Designing an antibody against the chaperone NapD

The starting design is an antibody Fv that sits across a helix and the neighbouring strands of NapD, a chaperone from Azoarcus sp. The heavy chain lies mainly along the strands, while the light chain covers the helix.

Target sequence: MLEDIEVHVTGVLVQALPDHVQAVCVAVANFPEAEVCAVSETGKLVVVCECASADETLALLDRIRDLAGVANVALVYQHTETGAEMDEEINDEADPPRVH

Starting design: VH: QVQLVQSGSELKKPGASVKVSCKASGYTSPRYKTHWVRQAPGQGLEWMGWITIGSGETTYADDFKGRFVFSLDTSVSTAYLQISSLKAEDTAVYYCARSKLHQLNLDYWGQGTLVTVSS VL: DIVMTQSPLSLPVTPGEPASISCKSSQSLKSEYTTFFTLAWYLQKPGQSPQLLIYWSKYRFSGVPDRFSGSGSGTDFTLKISRVEAEDVGVYYCKQDLEPPAFGQGTKLEIK

The two are predicted to dock like this:
Amino acid sequence: MLEDIEVHVTGVLVQALPDHVQAVCVAVANFPEAEVCAVSETGKLVVVCECASADETLALLDRIRDLAGVANVALVYQHTETGAEMDEEINDEADPPRVH
Amino acid sequence: QVQLVQSGSELKKPGASVKVSCKASGYTSPRYKTHWVRQAPGQGLEWMGWITIGSGETTYADDFKGRFVFSLDTSVSTAYLQISSLKAEDTAVYYCARSKLHQLNLDYWGQGTLVTVSS
Amino acid sequence: DIVMTQSPLSLPVTPGEPASISCKSSQSLKSEYTTFFTLAWYLQKPGQSPQLLIYWSKYRFSGVPDRFSGSGSGTDFTLKISRVEAEDVGVYYCKQDLEPPAFGQGTKLEIK
């Protein structure tokens, strides 16, 4: 089950309207696939998204864009890992355990 | 559905070692931390430290530097707490719990493992 | 290190009445990165593991009833229960998530 999981790591910059910054942060923080890493004084959020597929990534970005008070979502980076590529990504983790 | 399942209770003599396991189930990402939290009988919660799943990097609270070692076996999605040279004062329930890398609130907890150290 | 002080340590409450628990920190809990206060509240019911109630000082975690609310800023934080129910019995802990993380001493809520 976990053997063939792709991991799509996407860094995004989210611009919130000034009076919505806190609400946008909370909404993003409640997505299981997302983490708010920083918030600037100007209402820009650094968000890291982690999904199992490109389609799920795009859907998550659309959900963020649709939040009340989000003015812009800009992709900063995107990286895709598979079980075979996990050794190239020495940042975070070894491969997930295999399930037979 | 995220779940943390810990190994069963342990009864040990002073001077022995114990290794508590914490098996994660559900979708697992390298972008989490496993925390360890101690609760001595009748006492409050003590944060012991964490291990970062992706990197294996550990951080220990000052009182837990030394005899307490965190480790991972990612092939079976399991974190471990090893306590060496056990003392009677190590008698406690040991919890594992999960956080994201930066948002450190502990959203999922294991059921706890009672370790009893007595002569 | 940041010292966390809870009060009261024991809180007997009549069912249906409000309850209020205080948590004070020795220094500000405001994150340098997110501007949120890195204070969370947990409940440990008798015989159970702790569970997350409130994060970032005031936001309810998924599934937490709306009778629980968090407030406060800087160094002073409060958890309120608008109407205590029997299932709310247990020990309440605040936890700060700056470095190093630390729990408060706990507040035991009991039905009198």
């Amino acid at each position: 089950m976990l053997e063939d999981i792709e991991v799509h790591v996407t860094g995004v910059l989210v611009q919130a309207l000034p009076d919505h910054v806190q609400a946008v942060c909370v909404a993003v923080a409640n997505f299981p696939e997302a983490e708010v890493c920083a918030v600037s004084e100007t209402g820009k959020l650094v968000v890291v998204c982690e999904c199992a597929s490109a389609d799920e990534t795009l859907a998550l970005l659309d959900r963020i864009r649709d939040l009340a008070g989000v003015a812009n979502v800009a992709l900063v980076y995107q990286h895709t890992e598979t079980g075979a590529e996990m050794d190239e990504e020495i940042n975070d983790e070894a491969d997930p355990p295999r399930v037979h | 559905q995220v779940q943390l399942v810990q190994s069963g209770s342990e009864l040990k003599k002073p001077g022995a070692s114990v290794k508590v396991s914490c098996k994660a189930s559900g979708y697992t990402s390298p972008r989490y931390k496993t925390h360890w939290v101690r609760q001595a009988p009748g006492q409050g919660l003590e944060w012991m430290g964490w291990i970062t799943i992706g990197s294996g990097e550990t951080t220990y609270a000052d009182d837990f530097k030394g005899r307490f070692v965190f480790s991972l076996d990612t092939s079976v999605s399991t974190a471990y707490l090893q306590i060496s040279s056990l003392k009677a004062e190590d008698t406690a329930v040991y919890y594992c719990a999960r956080s994201k890398l930066h948002q450190l609130n502990l959203d999922y907890w294991g059921q706890g493992t009672l370790v009893t150290v007595s002569s | 290190d940041i010292v966390m002080t809870q009060s009261p340590l024991s809180l007997p409450v009549t069912p249906g009445e409000p309850a209020s628990i205080s948590c004070k920190s020795s220094q500000s809990l405001k994150s340098e990165y997110t501007t949120f206060f890195t204070l969370a509240w947990y409940l440990q019911k008798p015989g159970q593991s702790p569970q997350l109630l409130i994060y970032w000082s005031k936001y309810r975690f998924s599934g937490v009833p709306d009778r629980f609310s968090g407030s406060g800023s800087g160094t002073d934080f409060t958890l309120k229960i608008s109407r205590v129910e029997a299932e709310d019995v247990g020990v309440y802990y605040c936890k700060q998530d700056l470095e190093p993380p630390a729990f408060g001493q706990g507040t035991k809520l009991e039905i009198k």

Residues are numbered sequentially along each chain. Antibody residues always carry the word heavy or light, and all others belong to the target. Every structure and ranking here comes from computation, and no affinity has been measured.

In CDR-H3, heavy L101, heavy H102 and heavy Q103 make backbone hydrogen bonds to the strand residue E35, and heavy K100 bonds to the backbone of A34. In CDR-H1, heavy S29 hydrogen bonds to E50, while heavy R31 rests against V48 and E50 and forms a salt bridge with D92. Light F36, light W56 and light Y59 together cover Q22, C25, V26 and A29 on the helix, and light Y55 bonds to N30. Light Y33 pairs backbone to backbone with V39.

Each mutant is built from the current lead and compared with it, beginning with the starting design.

1. What do heavy P30Y and light F36M do together? The mutant ranks about level with the starting design, which remains the current lead. In CDR-H1, proline only grazes E50, whereas tyrosine lies against V7, G83 and M86 and bonds to E50 through its backbone. In CDR-L1, methionine keeps the phenylalanine's contacts with Q22 and C25 but loses V26. The pose moves, and gains and losses may simply cancel.

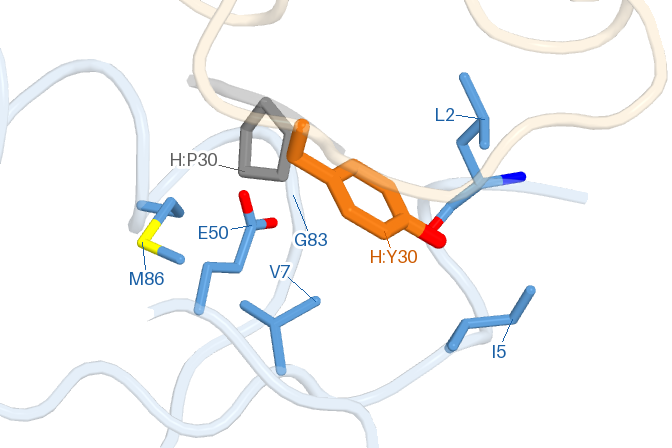
Heavy P30Y near V7, E50, G83 and M86, with the old binder laid onto the new pose, the old side chain in gray, the new in orange and target residues in blue. Only one of the repeated predictions is pictured each time, with dashes for its possible hydrogen bonds; some don't hold up in repeat predictions, and the text doesn't count them.

2. How does the design fare with heavy Q103E and light T35I? It ranks higher and becomes the current lead. The glutamate keeps the backbone bond to E35, now lies against that residue, and adds a hydrogen bond to the backbone of V36. Light T35 has no lasting contact, but isoleucine reaches Q22 and V39 as the pose adjusts. The added bond and nonpolar contact seem to outweigh bringing two acids together, though neither substitution can be credited alone.

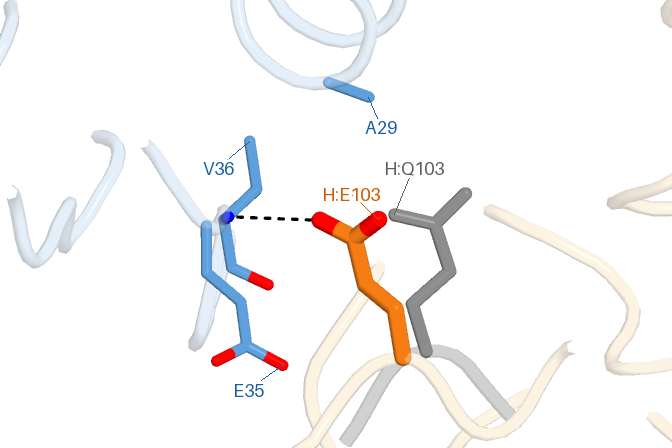
Heavy Q103E beside A29, E35 and V36.

3. What follows from light Y33E with light Y55H? This mutant ranks far lower and is dropped. In the current lead, light Y33 rests on A38 and pairs with V39, while the framework residue light Y55 bonds to N30. The mutant cannot be placed on the target with confidence, so there are no new contacts to explain the fall.

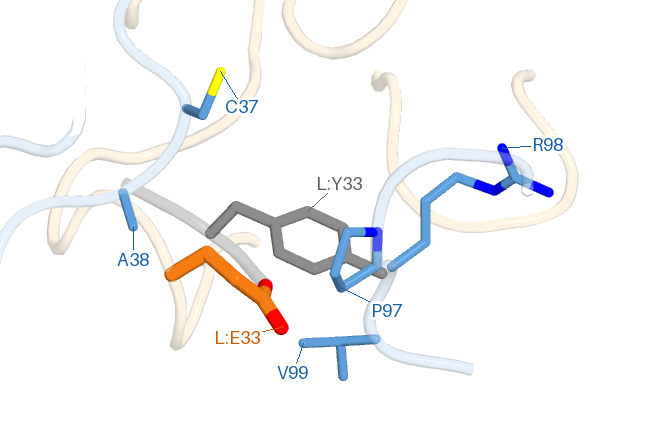
Light Y33E with C37, A38, P97, R98 and V99.

4. Where do heavy P30T and heavy Y32R leave the design? Ranking higher, this mutant takes over as the current lead. The proline, which by now rests on V7 and M86, gives way to a threonine that bonds to E50 through both backbone and side chain. Arginine replaces a tyrosine with no regular contact and bonds to the backbone of P32. In the shifted pose, heavy R31 also gains a salt bridge with E35. Hydrogen bond donors and positive charge plausibly suit this acidic surface.

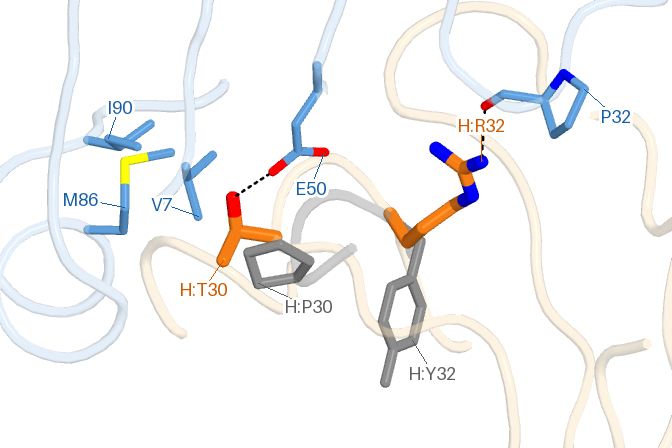
Heavy P30T and heavy Y32R among V7, P32, E50, M86 and I90.

5. What is the effect of heavy S29L, heavy R31E and light Y33F? The mutant ranks much lower and is set aside. Leucine cannot make the serine's bond to E50. Glutamate gives up the arginine's salt bridge with E35 and its contact with V48, and puts negative charge beside E50. The pose moves and heavy T30 loses its bonds to E50 too. The phenylalanine keeps the backbone pairing with V39, so CDR-H1 is the likelier source of the fall.

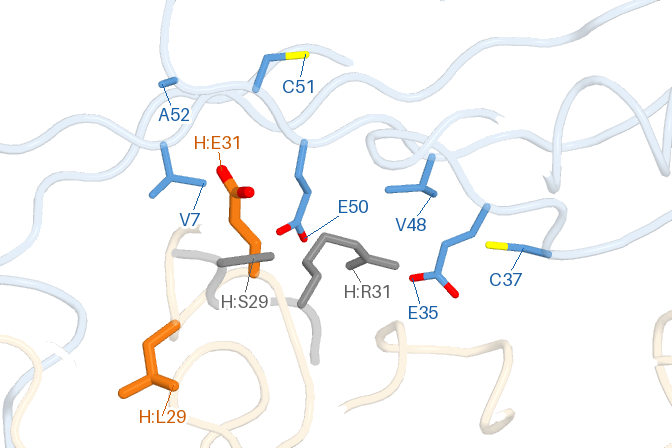
Heavy R31E and heavy S29L near V7, E35, C37, V48 and E50.

6. How do heavy T28D and heavy E57W compare with the current lead? They rank far lower and are not kept. Heavy T28 has no stable contact, but aspartate there comes close to E50. Tryptophan removes a CDR-H2 charge near the acidic D92 and E93 without finding a partner. As the pose changes, heavy S29 and heavy T30 lose their bonds to E50, although heavy R32 gains a salt bridge to it. Repulsion may be unsettling the loop.

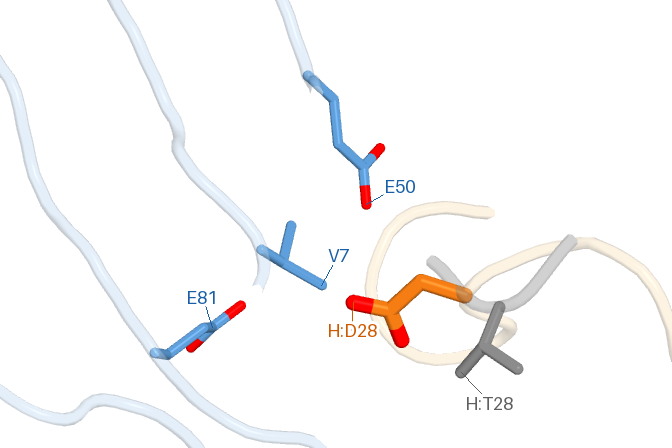
Heavy T28D near V7, E50 and E81, with the old binder laid onto the new pose.

7. What comes of heavy K33L, heavy S55N and heavy E103R? The result ranks lower, so the current lead stands. The lysine and serine only brush the region around D92, and their replacements make no lasting contact. Arginine might seem a natural partner for E35, yet it forms no salt bridge. It keeps only the backbone bond, losing the glutamate's close fit against E35 and its bond to V36. Fit may matter more than charge here.

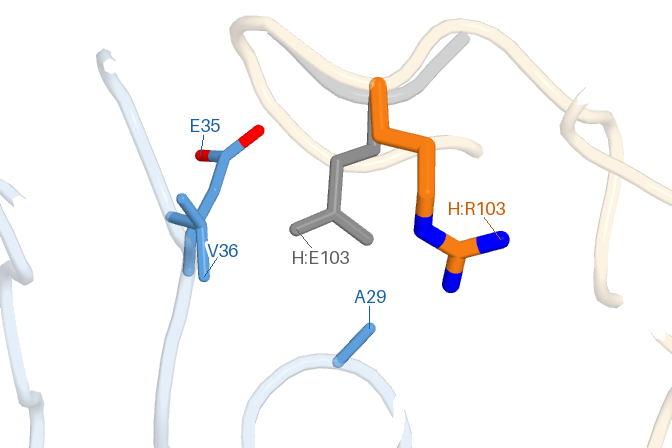
Heavy E103R beside A29, E35 and V36.

8. What happens with heavy E57R, heavy E103N and light Y59E? The rank hardly moves, and none is carried forward. Arginine turns an encounter between like charges into a salt bridge with E93. Asparagine preserves the contacts with E35 and V36, showing that the model can make them without an acid. In CDR-L2, glutamate bonds to Q22 and touches V26 as tyrosine does. Light Y33 gains contacts with D95 and P96, and light Y55 loses its bond to N30. The contacts leave it unclear why there is no net gain.

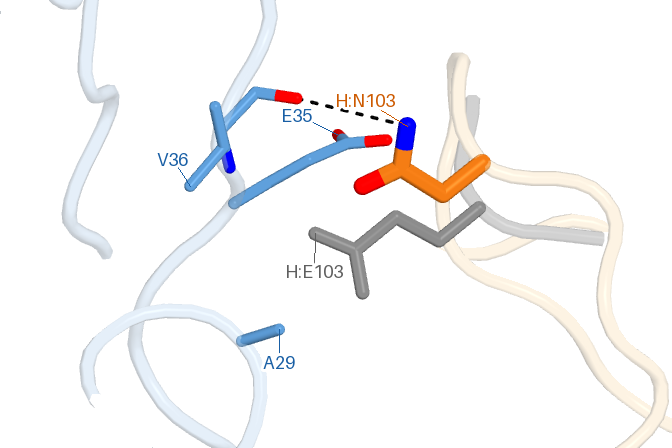
Heavy E103N beside A29, E35 and V36.

9. How does the pair heavy R31K and light F36I perform? It ranks far below the current lead and is discarded. Lysine retains the positive charge and touches E50, but loses the salt bridge with E35 and the contact with V48. Isoleucine keeps C25 and misses Q22. The pose shifts, and heavy R32 and heavy K100 lose bonds to the backbones of P32 and F31. Arginine's longer reach and broad, flat tip may be important, although the isoleucine could share the responsibility.

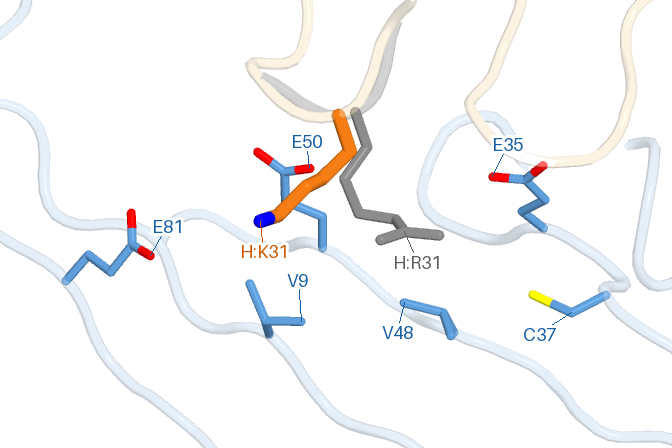
Heavy R31K among V9, E35, C37, V48, E50 and E81.

10. What do heavy L101I, light Y33N and light Y59V bring? The mutant ranks higher, and all three enter the current lead. Isoleucine keeps the backbone bond to E35, and asparagine keeps the backbone pairing with V39. Valine still touches V26 but lacks the tyrosine's bond to Q22. Nearby, light I35 reaches E41 and light F36 reaches V39, while light T34 leaves V39 and light Y55 leaves N30. Smaller side chains may let the light chain settle differently, but the contacts give no clear cause.

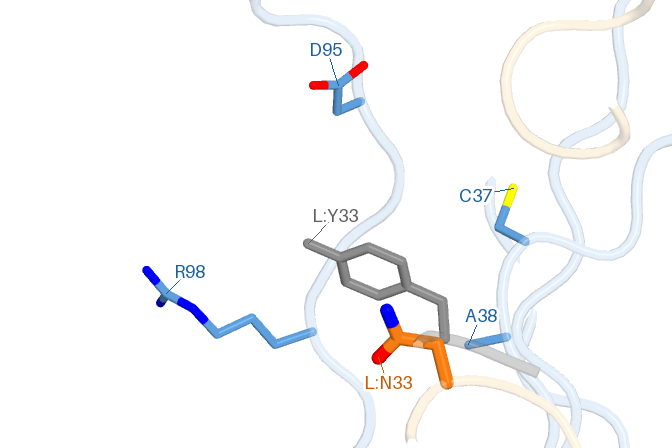
Light Y33N with C37, A38, D95 and R98.

11. Where does the design land with heavy R32H, heavy E103Q and light N33Y? It ranks much lower, leaving the current lead in place. Histidine loses the arginine's bond to the backbone of P32. Glutamine, the starting residue, keeps only the backbone bond to E35 and no longer bonds to V36. Tyrosine recovers its contact with A38, while light F36 loses V39. The missing heavy chain bonds are a reasonable explanation, though their shares cannot be separated.

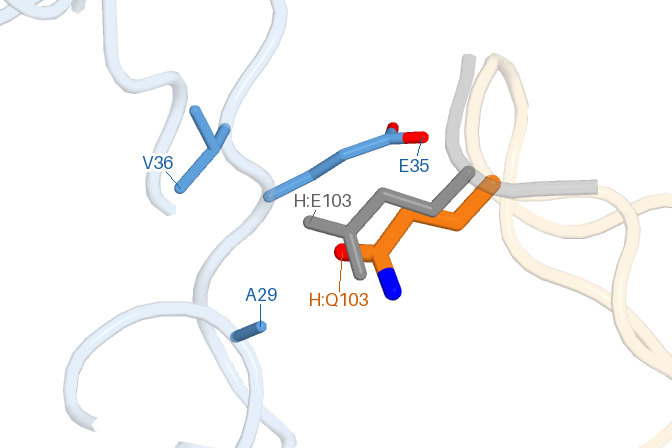
Heavy E103Q beside A29, E35 and V36.

12. What is the outcome of heavy L104Q with light S57A? The two designs rank about equally, and the current lead is retained. Neither position, in CDR-H3 or CDR-L2, holds a contact with the target before or after. The pose shifts, bringing light N33 against A38 and light T34 against V39, with no evident benefit.

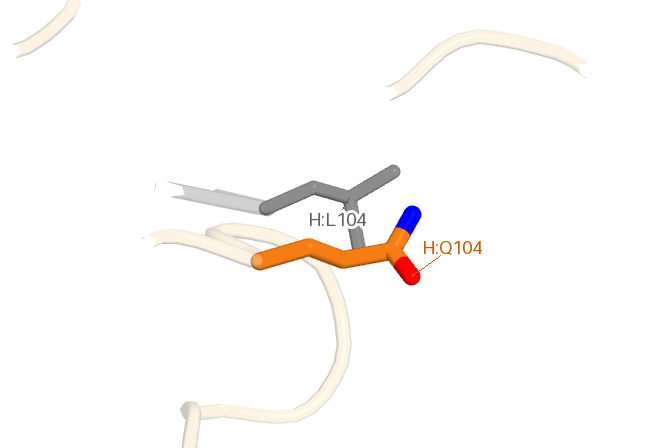
Heavy L104Q, with no target residue close enough to be drawn.

13. How does the design respond to heavy I101T and light F36Y? It ranks lower, and both are left behind. Threonine keeps the backbone bond to E35 and adds a side chain bond to it. Tyrosine, however, touches only C25, where phenylalanine spans Q22, C25 and V39. Its hydroxyl may fit poorly in this largely nonpolar spot, and the extra bond to E35 does not rescue the pair.

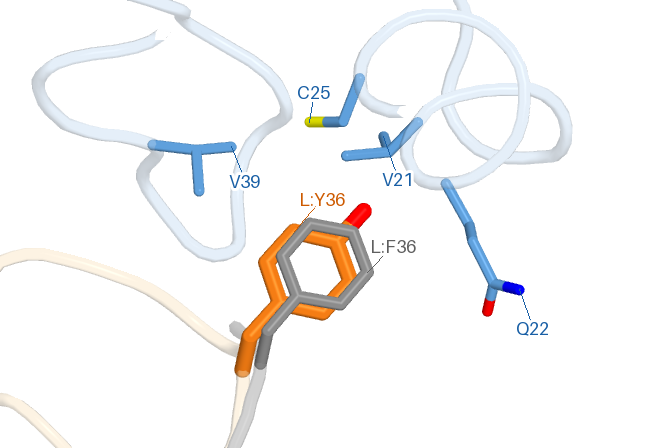
Light F36Y among V21, Q22, C25 and V39.

14. What results from heavy S55D, heavy I101V and light W56T? This combination ranks far lower and goes no further. Heavy position 55 stays clear of the target, and valine preserves the backbone bond to E35. The conspicuous change is on the helix, where tryptophan covers C25, V26 and A29 but threonine holds on to none of them. Losing that broad nonpolar surface probably drives the fall, despite light K58 settling against Q22 in the altered pose.

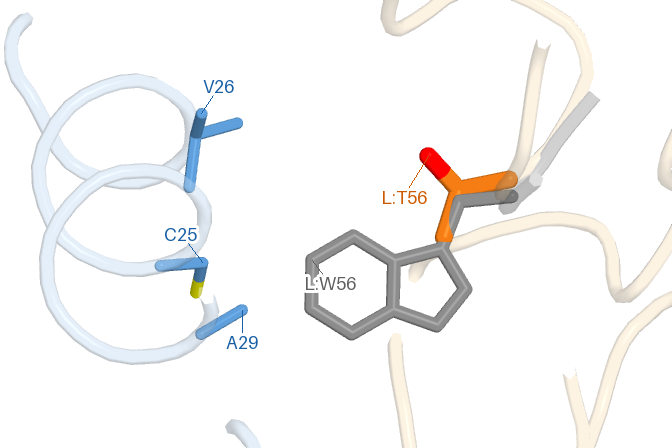
Light W56T facing C25, V26 and A29.

15. How do heavy S55T and heavy H102S turn out? The ranking is essentially unchanged, and so is the current lead. Neither serine nor threonine at heavy position 55 engages the target. At heavy position 102, serine gives up the histidine's contact with C37 but still lies against E35 and bonds to it through the backbone. The ring therefore appears dispensable.

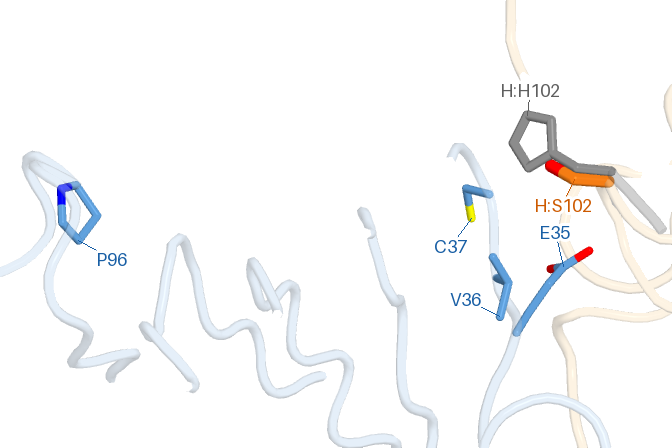
Heavy H102S with E35, V36, C37 and P96.

16. What about heavy E103D with light V59A? The mutant ranks lower and is not adopted. Aspartate has the same charge as glutamate on a shorter arm, and keeps only the backbone bond to E35, losing the close fit and the bond to V36. Alanine still touches V26. The pose moves, with light Y55 regaining N30 and light F36 losing V39. Length alone is an unlikely explanation, since the similarly short asparagine reaches V36 in mutant 8.

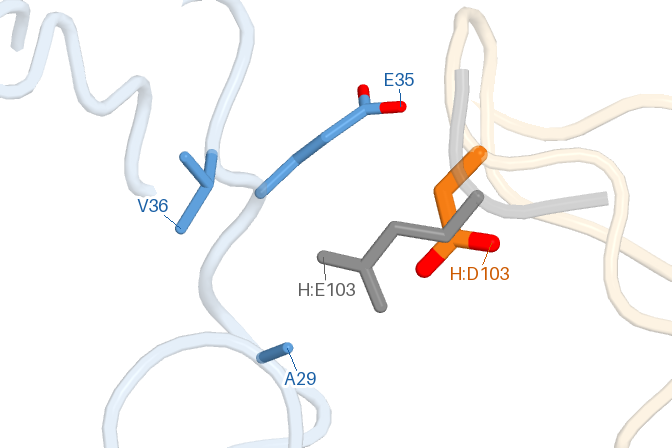
Heavy E103D beside A29, E35 and V36.

17. How do light Y55F and light W56Y fare together? They rank far lower, and the current lead holds. Phenylalanine sits against A29 and N30, which light Y55 only skims. The tyrosine replacing tryptophan, however, loses C25 and V26 and merely grazes A29 and V36. In the shifted pose, light I35 loses E41 and light F36 loses V39. Together with mutant 14, this suggests that the helix calls for tryptophan's larger double ring.

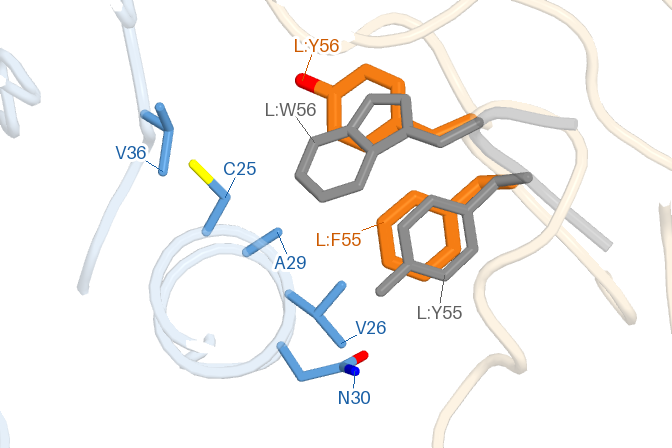
Light W56Y and light Y55F near C25, V26, A29, N30 and V36.

18. What changes with heavy S55T and light K58S? The mutant ranks about the same and does not replace the current lead. Threonine just brushes E89, where serine has no contact. In CDR-L2, exchanging lysine for serine reduces a hydrogen bond with Q22 to a faint touch, while light N33 gains A38 and light T34 gains V39. That bond seems either minor or easily offset.

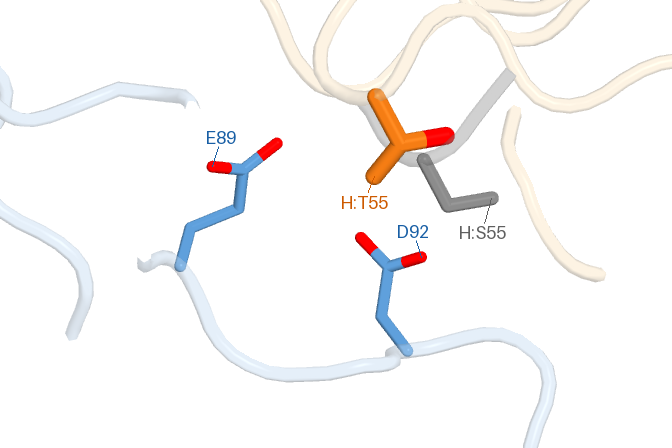
Heavy S55T near E89 and D92.

The best design overall is mutant 10, which ranks far higher than the start and has a confidently predicted interface. It carries heavy P30T, heavy Y32R, heavy L101I, heavy Q103E, light Y33N, light T35I and light Y59V.

Final design: VH: QVQLVQSGSELKKPGASVKVSCKASGYTSTRRKTHWVRQAPGQGLEWMGWITIGSGETTYADDFKGRFVFSLDTSVSTAYLQISSLKAEDTAVYYCARSKIHELNLDYWGQGTLVTVSS VL: DIVMTQSPLSLPVTPGEPASISCKSSQSLKSENTIFFTLAWYLQKPGQSPQLLIYWSKVRFSGVPDRFSGSGSGTDFTLKISRVEAEDVGVYYCKQDLEPPAFGQGTKLEIK

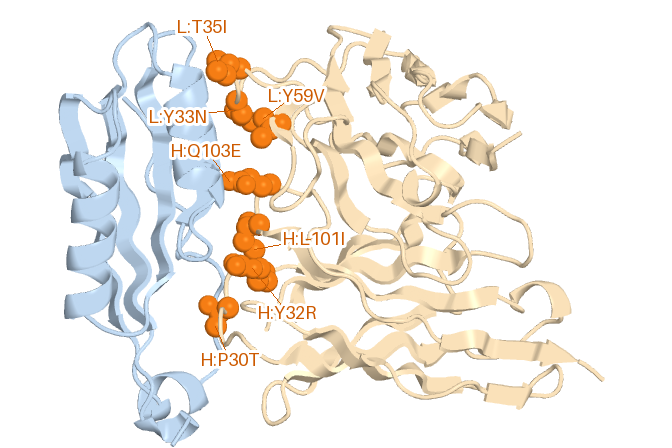
The whole final complex, with the target in pale blue, the binder in pale orange and side chains that differ from the start as orange spheres.

What does NapD want from a binder? Around the acidic E35 and E50, the predictions favor small hydroxyl side chains at heavy positions 29 and 30 to bond to E50, arginine at heavy 31 to bridge to E35, and arginine at heavy 32 to reach the backbone of P32. They favor a CDR-H3 that holds E35 through the backbone of heavy 101 to 103, with heavy K100 bonding to nearby target backbone. Heavy 103 does best with a side chain that lies against E35 and bonds to V36, as glutamate and asparagine do.

On the helix and beside V39, the predictions favor nonpolar cover: tryptophan at light 56, phenylalanine at light 36 (methionine appears tolerated), and isoleucine at light 35. Light 33 contributes mainly its backbone, with asparagine in the best design. Heavy 55, heavy 102, heavy 104, light 57 and light 58 accept modest changes.

Because the substitutions come in groups, these preferences are inferences. The predictions argue against placing acids in CDR-H1 near E50, shrinking light W56, or assuming that a similar residue will serve, such as lysine for heavy R31, aspartate for heavy E103 or tyrosine for light F36.